Client: One arginine on this target has a leucine, an aspartate and two phenylalanines of a nanobody gathered around it. The target is a bacterial addiction module antidote protein of the HigA family.

Its sequence is: MTDQLPNIHPGEILFEDFIEPLGLTKNALANAIGVPATRIGEITRGARAITADTDIRLSRFLGTSEGYWLRLQNAYDLEQARRRGRYDGIRPRAA

The starting nanobody is: EVQLVESGGGLVQPGRSLTLSCAASGFSVRYRAVGWYRQAPGKQRELVAAIFLDDTDYADSVKGRFTISRDNAKNSIYLQMNSLRPEDTALYYCAKGVLVEGFDFQGAKVDYWGQGTQVTVSS

Predicted starting complex, target first:
Amino acid sequence: MTDQLPNIHPGEILFEDFIEPLGLTKNALANAIGVPATRIGEITRGARAITADTDIRLSRFLGTSEGYWLRLQNAYDLEQARRRGRYDGIRPRAA
Amino acid sequence: EVQLVESGGGLVQPGRSLTLSCAASGFSVRYRAVGWYRQAPGKQRELVAAIFLDDTDYADSVKGRFTISRDNAKNSIYLQMNSLRPEDTALYYCAKGVLVEGFDFQGAKVDYWGQGTQVTVSS
């Protein structure tokens, strides 16, 4: 019952691995990468996806590789779909 | 609080196998770059194996002999070391990193290290 692992939004990783340890505020990060502060707030609480534009901005400021955040977003989105959706009726094309 | 706790090191004869374990807490291993580094006496710490999401990478010297794996439910990573050689003797560290310089694990910035577990391969 309890061992479905939480699906972790990339905004949580942004907060835990970068914002908090670097002593940044969400506003300071938003200003540094040229986006509205509400975008960072929404991302860190899991309400907004990280787009390619935001990935590039984060990579420039934080030193992450371009695509790091997109890969995390992609993993999140696939896992959300697996938990919510029903795909068992779709059969592979015969090989 | 991030913690990495290695276990499974020891003294083994050449050609034998060991499995190292690393229990992580304070973060999910599924969503971070994690891996194994080693440091032999008088040498720099070097990457042995790493995993991020579905991608793995290995040092050339261990390819085909070592396998990294991850158990998301136990929040742990493992290093299966087969066909051990005396040059594999080292202190082995579990590490949590962040990918920099594309998706090359050699360029990963390591945020946290474990305490290390000694592997000694000797007759």
């Amino acid at each position: 019952m309890t061992d479905q692992l939480p699906n972790i939004h990339p905004g949580e990783i942004l907060f835990e691995d970068f914002i908090e340890p670097l002593g940044l505020t969400k506003n300071a990060l938003a200003n540094a990468i040229g986006v509205p502060a509400t975008r960072i707030g929404e991302i860190t609480r899991g309400a907004r996806a990280i787009t390619a534009d935001t990935d590039i901005r984060l990579s420039r400021f934080l030193g992450t590789s371009e695509g790091y955040w997109l890969r995390l977003q992609n993993a999140y989105d696939l896992e959300q779909a697996r938990r919510r959706g029903r795909y068992d009726g779709i059969r592979p094309r015969a090989a | 609080e991030v913690q990495l706790v290695e276990s499974g090191g020891g003294l083994v004869q050449p050609g034998r196998s060991l499995t190292l374990s690393c229990a992580a807490s304070g973060f999910s291993v599924r969503y971070r770059a994690v891996g194994w580094y080693r440091q032999a006496p008088g040498k720099q710490r070097e990457l042995v194996a790493a995993i991020f999401l579905d991608d793995t990478d290995y040092a050339d010297s261990v390819k085909g002999r070592f396998t990294i794996s991850r158990d998301n439910a136990k929040n742990s990573i493992y290093l299966q070391m087969n066909s051990l050689r005396p040059e594999d003797t080292a202190l082995y560290y579990c590490a949590k990193g962040v990918l920099v310089e594309g998706f090359d694990f050699q360029g990963a910035k390591v945020d946290y290290w474990g305490q290390g577990t000694q592997v000694t391969v000797s007759s």

How do they fit together?

Consultant: The structures and binding effects here may be believable, but all are computed and none is measured. Numbering runs sequentially along each chain, without an antibody scheme. Your arginine is the target's Arg71. The binder's Asp55 forms a salt bridge with it, while Phe52 and Leu53 in CDR2 and Phe103 in CDR3 lie against it. Elsewhere, the binder's Arg32 and Lys96 meet an acidic patch on a target helix, and the CDR3 backbone hydrogen-bonds to the target's Ser65.

Client: The first step changes the binder's tyrosine 31 to tryptophan and arginine 32 to tryptophan. What happens?

Consultant: The pair is expected to reduce affinity greatly. In CDR1, Tyr31 hydrogen-bonds to the target's Asn7 and rests on Ile8 and Ile13, while Arg32 forms salt bridges with the target's Glu16 and Asp17. Tryptophans add bulk and supply neither the hydroxyl nor the charge. No reliable pose emerges, so the cause stays uncertain.

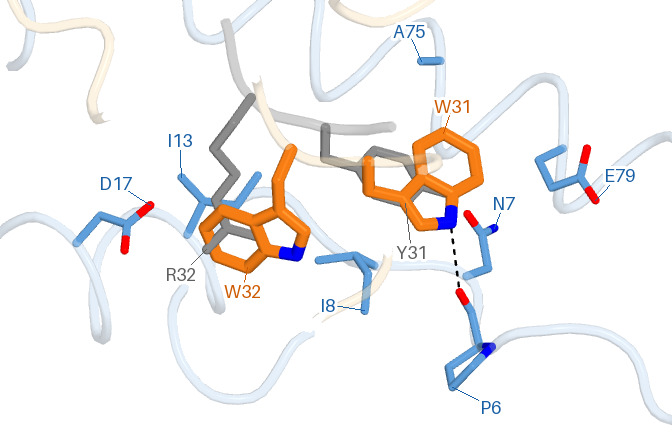
Tyrosine 31 to tryptophan and arginine 32 to tryptophan, with old side chains gray, new ones orange, and target residues including Asn7, Ile13 and Asp17 blue. Each close-up shows one of several predicted models, with close polar atoms joined by dashes; some don't hold up in repeat predictions, and the text doesn't count them.

Client: What about arginine 32 to asparagine with aspartate 55 to glutamate?

Consultant: That scores far below the start and cannot be placed with confidence. Asparagine lacks the charge that suits the acidic patch. Glutamate keeps the charge facing the target's Arg71 but is longer than aspartate. Either change could be responsible.

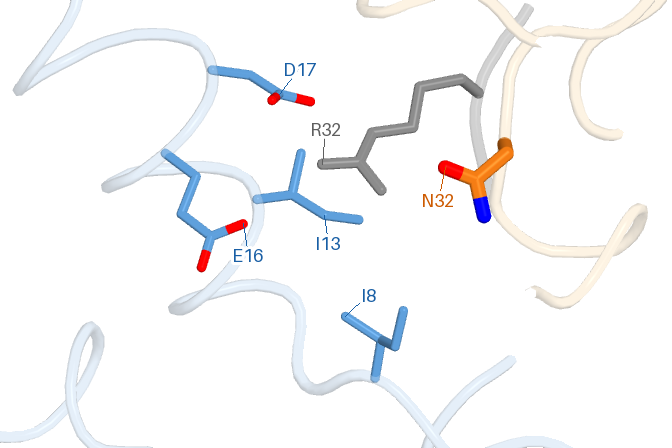
Arginine 32 to asparagine, near the target's Ile13, Glu16 and Asp17.

Client: And tyrosine 31 to asparagine with arginine 32 to valine?

Consultant: Binding is much less likely, by the model. The ring that covers the target's isoleucines goes, along with the charge that meets its carboxylates. Those losses plausibly matter, though the new contacts are too uncertain to describe.

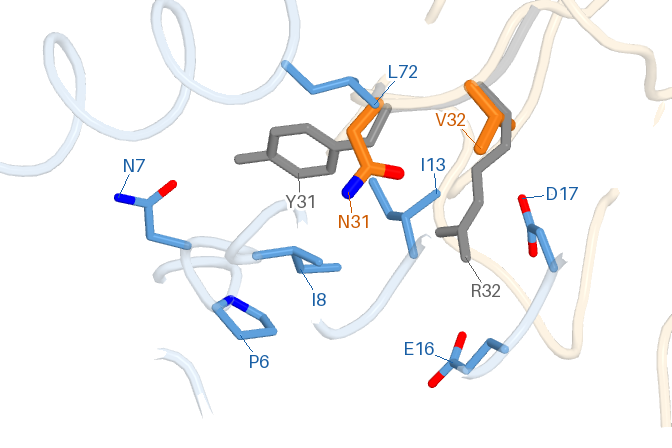
Tyrosine 31 to asparagine and arginine 32 to valine, laid onto the earlier design's pose beside the target's Asn7, Ile13, Glu16 and Asp17.

Client: How does leucine 53 to glutamate fare with glycine 102 to glutamine?

Consultant: It is expected to be a far weaker binder, with no settled pose. Leu53 originally leans on the target's Arg71, and the Gly102 backbone bonds to the target's Ser65. An acid beside arginine sounds attractive, but it may sacrifice nonpolar packing, and glutamine may alter the CDR3 backbone.

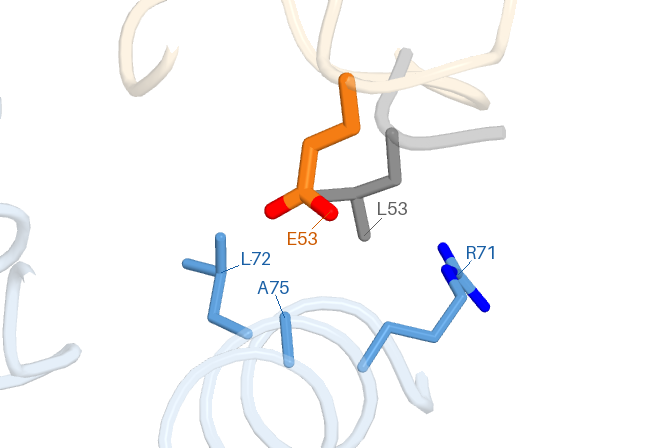
Leucine 53 to glutamate, with the target's Arg71, Leu72 and Ala75.

Client: Next comes serine 28 to glycine with arginine 32 to leucine.

Consultant: This falls far below the start in the predictions. Ser28 only grazes the target's Ile8, so it has little contact to lose. Leucine could in principle mimic Arg32's packing against the target's Ile13, but not its salt bridges. There is no dependable structure to check that against.

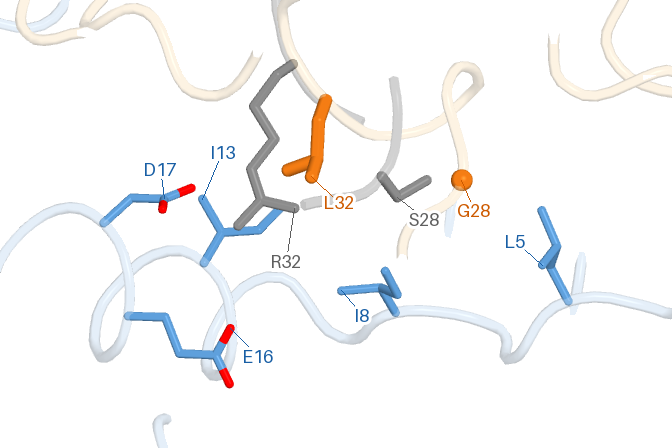
Arginine 32 to leucine and serine 28 to glycine, with the target's Ile8, Ile13, Glu16 and Asp17.

Client: What of arginine 30 to threonine plus leucine 53 to proline?

Consultant: Expected affinity drops sharply, and the binder's placement is unresolved. Arg30 only brushes the target's Glu79 at this stage. Proline removes the leucine lying on the target's Arg71 and restricts the backbone, which might distort CDR2, but the two effects cannot be separated.

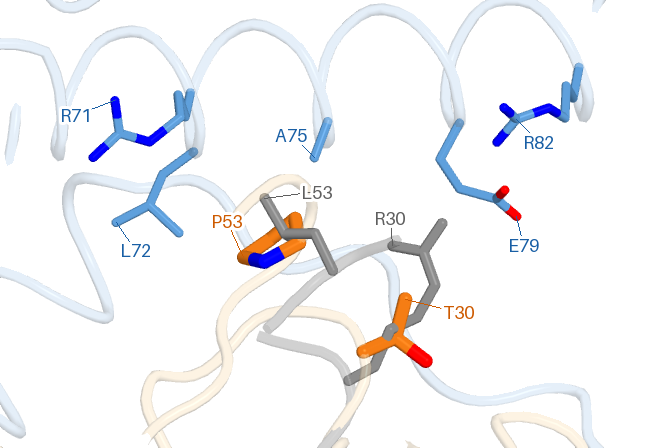
Leucine 53 to proline and arginine 30 to threonine, with the target's Arg71, Ala75 and Glu79.

Client: Suppose arginine 32 to asparagine comes with leucine 99 to valine.

Consultant: The design scores far below the start. It adopts a different pose, in which Asn32, far from replacing the old salt bridges, hydrogen-bonds to the target's Gly63 and Ser65 and touches Thr64. Leu99's backbone bond to that serine disappears, and Val99 finds no lasting contact. New hydrogen bonds evidently need not repay the loss of the original arrangement.

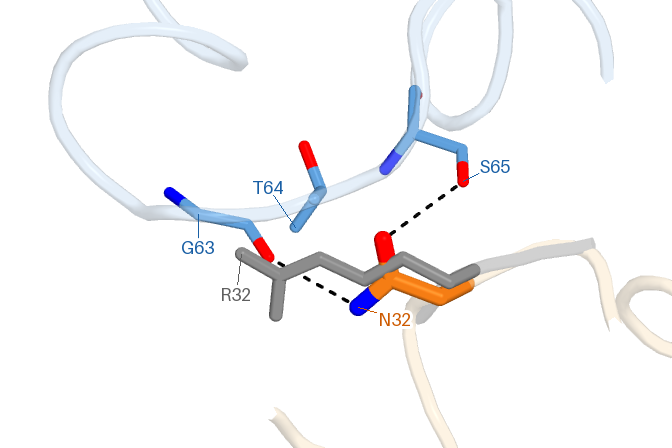
Arginine 32 to asparagine, with the old binder laid onto the new pose beside the target's Gly63, Thr64 and Ser65.

Client: What does arginine 30 to tyrosine do alone?

Consultant: Predicted affinity is essentially unchanged. A glancing contact with the target's Glu79 gives way to one with Ala75, and the binder's Tyr31 picks up the target's Leu72. That brings no clear benefit, so the start remains the running best.

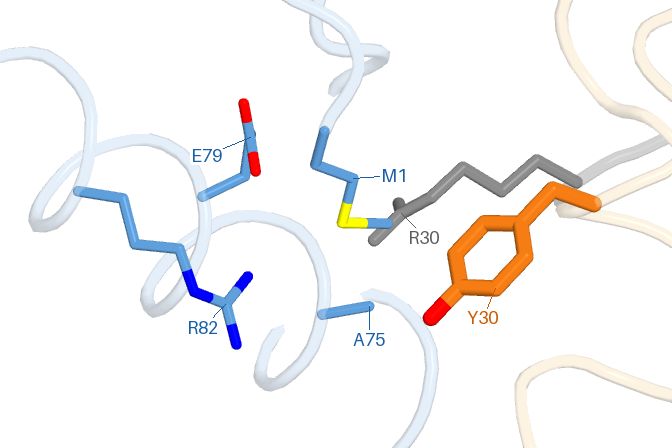
Arginine 30 to tyrosine, near the target's Ala75, Glu79 and Arg82.

Client: And tyrosine 31 to glycine?

Consultant: It scores about level with the start and is not kept. The hydrogen bond to the target's Asn7 and the ring's packing vanish, leaving faint contact with the target's Ile13 and Leu72. The contacts do not explain this tolerance, but a well-connected side chain can apparently be dispensable.

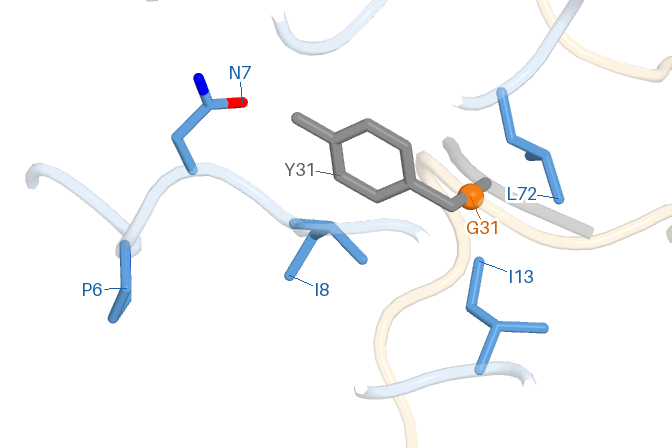
Tyrosine 31 to glycine, with the target's Asn7, Ile8, Ile13 and Leu72.

Client: How about valine 100 to threonine with glycine 102 to asparagine?

Consultant: Together they are expected to enhance affinity, and both enter the running best. Val100 only skims the target's loop, whereas Thr100 bonds through its backbone to the target's Ser65. Asn102 gives up glycine's bond to that serine, but the binder's Phe103 gains one and settles against the target's Ser65 and Glu66. CDR3 seems to fit better as a whole, though neither change can take sole credit.

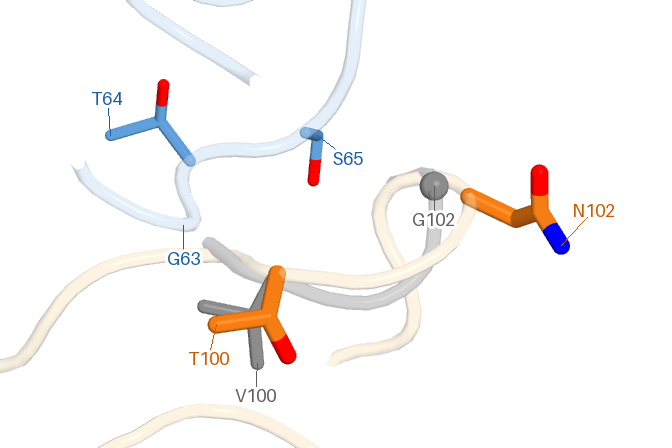
Valine 100 to threonine and glycine 102 to asparagine, with the target's Gly63, Thr64 and Ser65.

Client: From there, what does asparagine 102 to tyrosine give?

Consultant: It is expected to be a weaker binder. Like asparagine, tyrosine hardly reaches the target, and now the binder's Leu99, Thr100 and Phe103 each lose a backbone hydrogen bond to the target's Ser65. The large ring probably unsettles its neighbors.

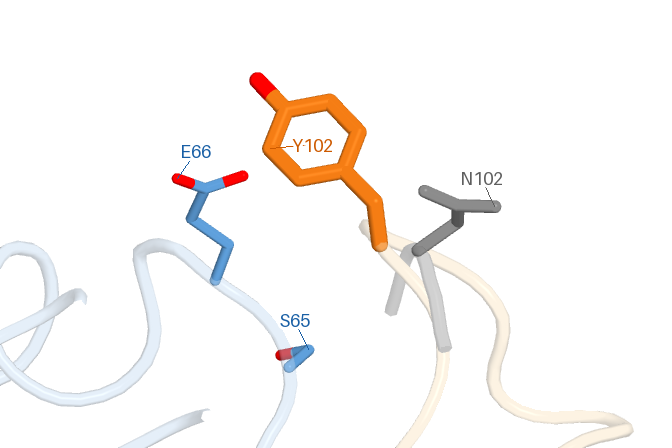
Asparagine 102 to tyrosine, beside the target's Ser65 and Glu66.

Client: What about phenylalanine 52 to tryptophan with threonine 100 to isoleucine?

Consultant: It is about as likely to bind, by the model, so the running best stands. Phe52 now touches the target's Tyr68 and Leu72, and tryptophan reaches Arg71 as well. Ile100 keeps the backbone bond to the target's Ser65 and adds contact with Gly63. The extra packing yields no net gain.

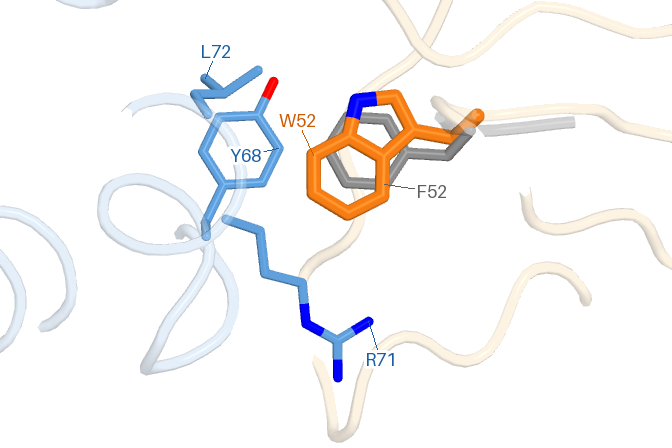
Phenylalanine 52 to tryptophan, with the target's Tyr68, Arg71 and Leu72.

Client: And tyrosine 31 to leucine with phenylalanine 103 to leucine?

Consultant: That scores below the running best. Leu31 retains much of its nonpolar contact but loses the bond to the target's Asn7. Leu103 lacks phenylalanine's contacts with the target's Glu66 and Gly67 and its backbone bond to Ser65. The running best's salt bridge from Arg30 to the target's Glu79 also goes. Since position 31 tolerates glycine, I suspect position 103, without proof.

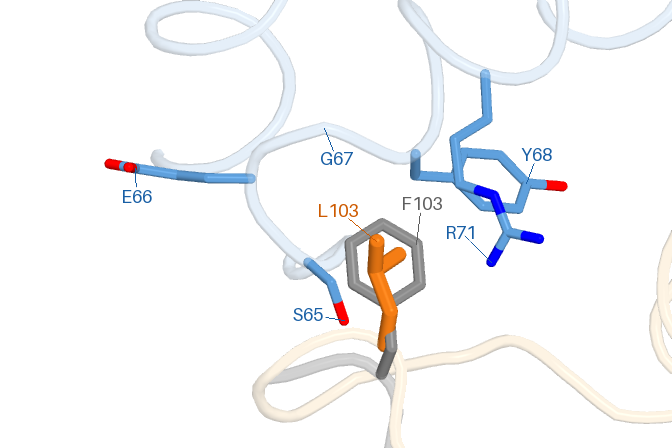
Phenylalanine 103 to leucine, with the target's Ser65, Glu66, Gly67, Tyr68 and Arg71.

Client: What happens with just arginine 32 to lysine?

Consultant: The change is expected to reduce affinity severely, leaving no trustworthy pose. Lysine is still positive, so charge alone seems insufficient. Arginine's longer reach and broad guanidinium group probably let it engage the target's Glu16 and Asp17 together. That fits the large predicted losses in every earlier step that replaces it.

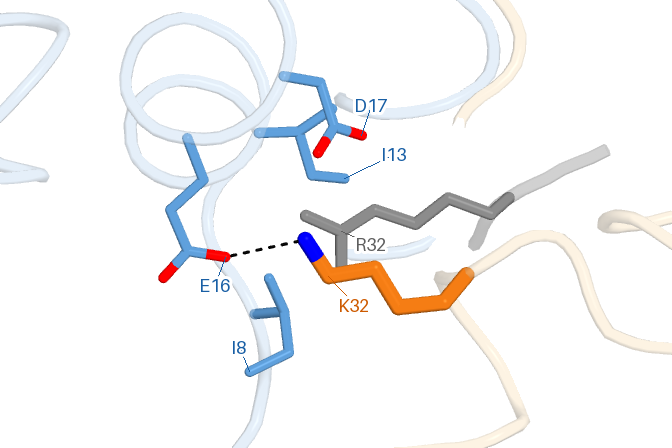
Arginine 32 to lysine, near the target's Ile13, Glu16 and Asp17.

Client: And threonine 100 to histidine?

Consultant: Binding becomes less likely, by the model. Histidine keeps the backbone bond to the target's Ser65 and adds a bond to the Gly63 backbone, but the binder's Val98 loses contact with the target's Tyr68. The larger side chain may shift CDR3 at the expense of that packing.

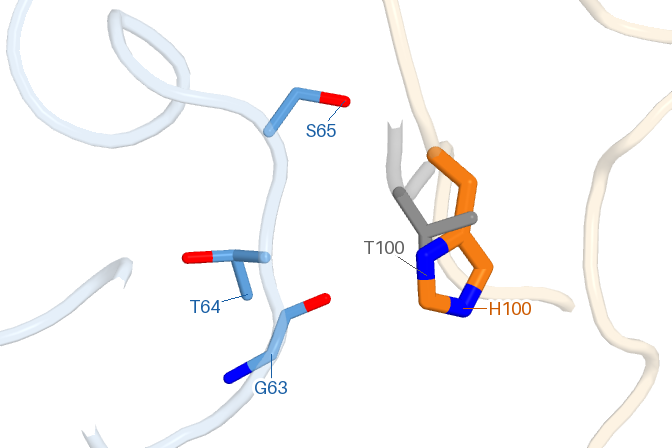
Threonine 100 to histidine, with the target's Gly63, Thr64 and Ser65.

Client: What does aspartate 55 to lysine do?

Consultant: It scores far below the running best, and no convincing complex forms. The carboxylate paired with the target's Arg71 becomes a positive group, presumably turning attraction into repulsion.

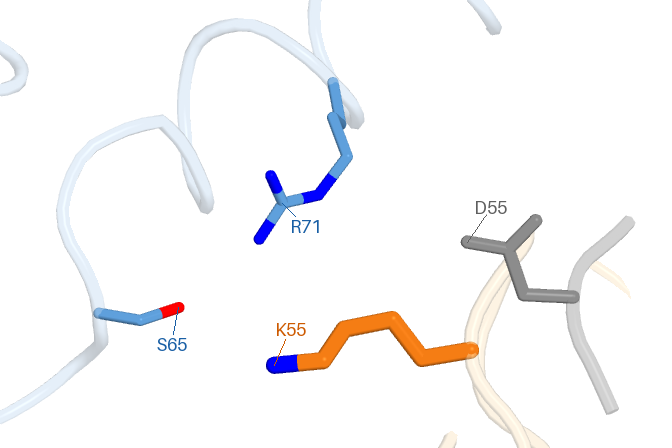
Aspartate 55 to lysine, with the target's Ser65 and Arg71.

Client: How does phenylalanine 52 to tryptophan fare by itself?

Consultant: This is expected to be a stronger binder and becomes the running best. The wider ring keeps the target's Tyr68 and Leu72 and extends to Arg71, plausibly covering that helix more fully. The level result in the earlier pairing suggests that isoleucine at binder position 100 cancels this benefit.

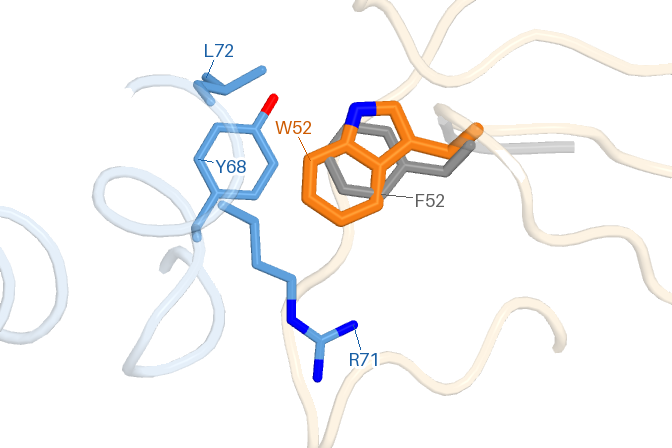
Phenylalanine 52 to tryptophan, beside the target's Tyr68, Arg71 and Leu72.

Client: What about alanine 33 to leucine with glycine 107 to histidine?

Consultant: The pair scores above the running best, and both changes carry forward. Neither position, in CDR1 and CDR3 respectively, holds a steady contact with the target before or after, so contacts do not explain the gain. An effect on loop shape is only a guess.

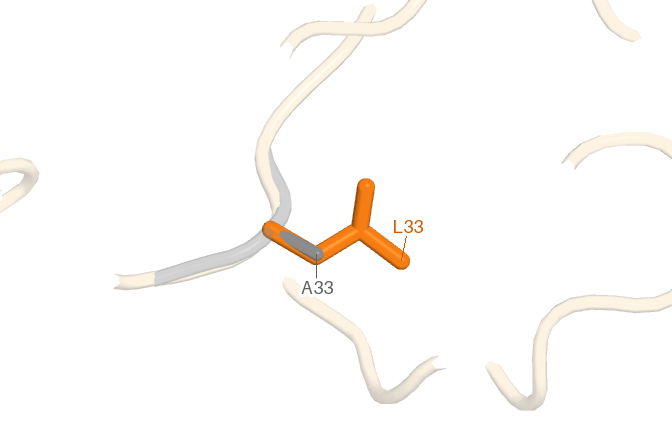
Alanine 33 to leucine, with no target residue close enough to be drawn.

Client: And arginine 30 to glutamine with phenylalanine 103 to lysine?

Consultant: They are expected to reduce affinity and are not kept. Gln30 loses the salt bridge to the target's Glu79 and merely grazes Leu5. Lys103 only brushes the target's Ser65 and Glu66, where phenylalanine also covers Gly67, Tyr68 and Arg71. The binder's Leu99 and Thr100 each lose a backbone bond to that serine, hinting that the ring helps seat CDR3, though both changes may contribute.

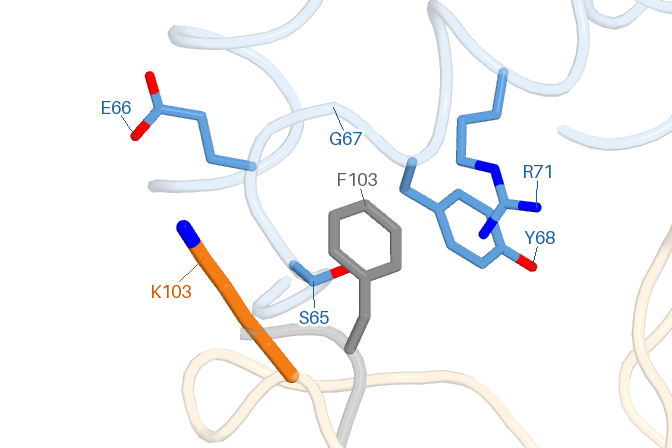
Phenylalanine 103 to lysine, with the target's Ser65, Glu66, Gly67, Tyr68 and Arg71.

Client: Which design comes out best overall?

Consultant: The one carrying Leu33, Trp52, Thr100, Asn102 and His107, which is expected to be a far stronger binder than the start and has a confidently predicted interface.

Its sequence is: EVQLVESGGGLVQPGRSLTLSCAASGFSVRYRLVGWYRQAPGKQRELVAAIWLDDTDYADSVKGRFTISRDNAKNSIYLQMNSLRPEDTALYYCAKGVLTENFDFQHAKVDYWGQGTQVTVSS

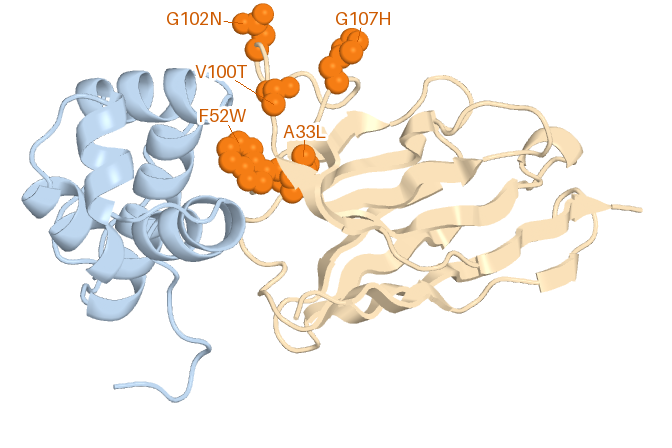
The whole final complex, with the target pale blue, the binder pale orange and side chains that differ from the start as orange spheres.

Client: So what does this target want from a binder?

Consultant: The predictions favor two charged anchors: arginine at binder position 32 for the target's Glu16 and Asp17, and aspartate at 55 for its Arg71. Around that arginine they favor broad nonpolar side chains, namely the binder's Trp52, Leu53 and Phe103, although the evidence for the latter two comes from paired changes. They also favor a CDR3 backbone that hydrogen-bonds to the target's Ser65, with small polar residues at binder positions 100 and 102. Binder positions 30 and 31 appear more forgiving, at least in the starting design.

They argue against replacing the binder's Arg32, even with lysine, putting a positive charge at 55, giving up the ring at 103, or adding bulk at 100 or 102, where a new contact can cost a neighbor its hold on the target.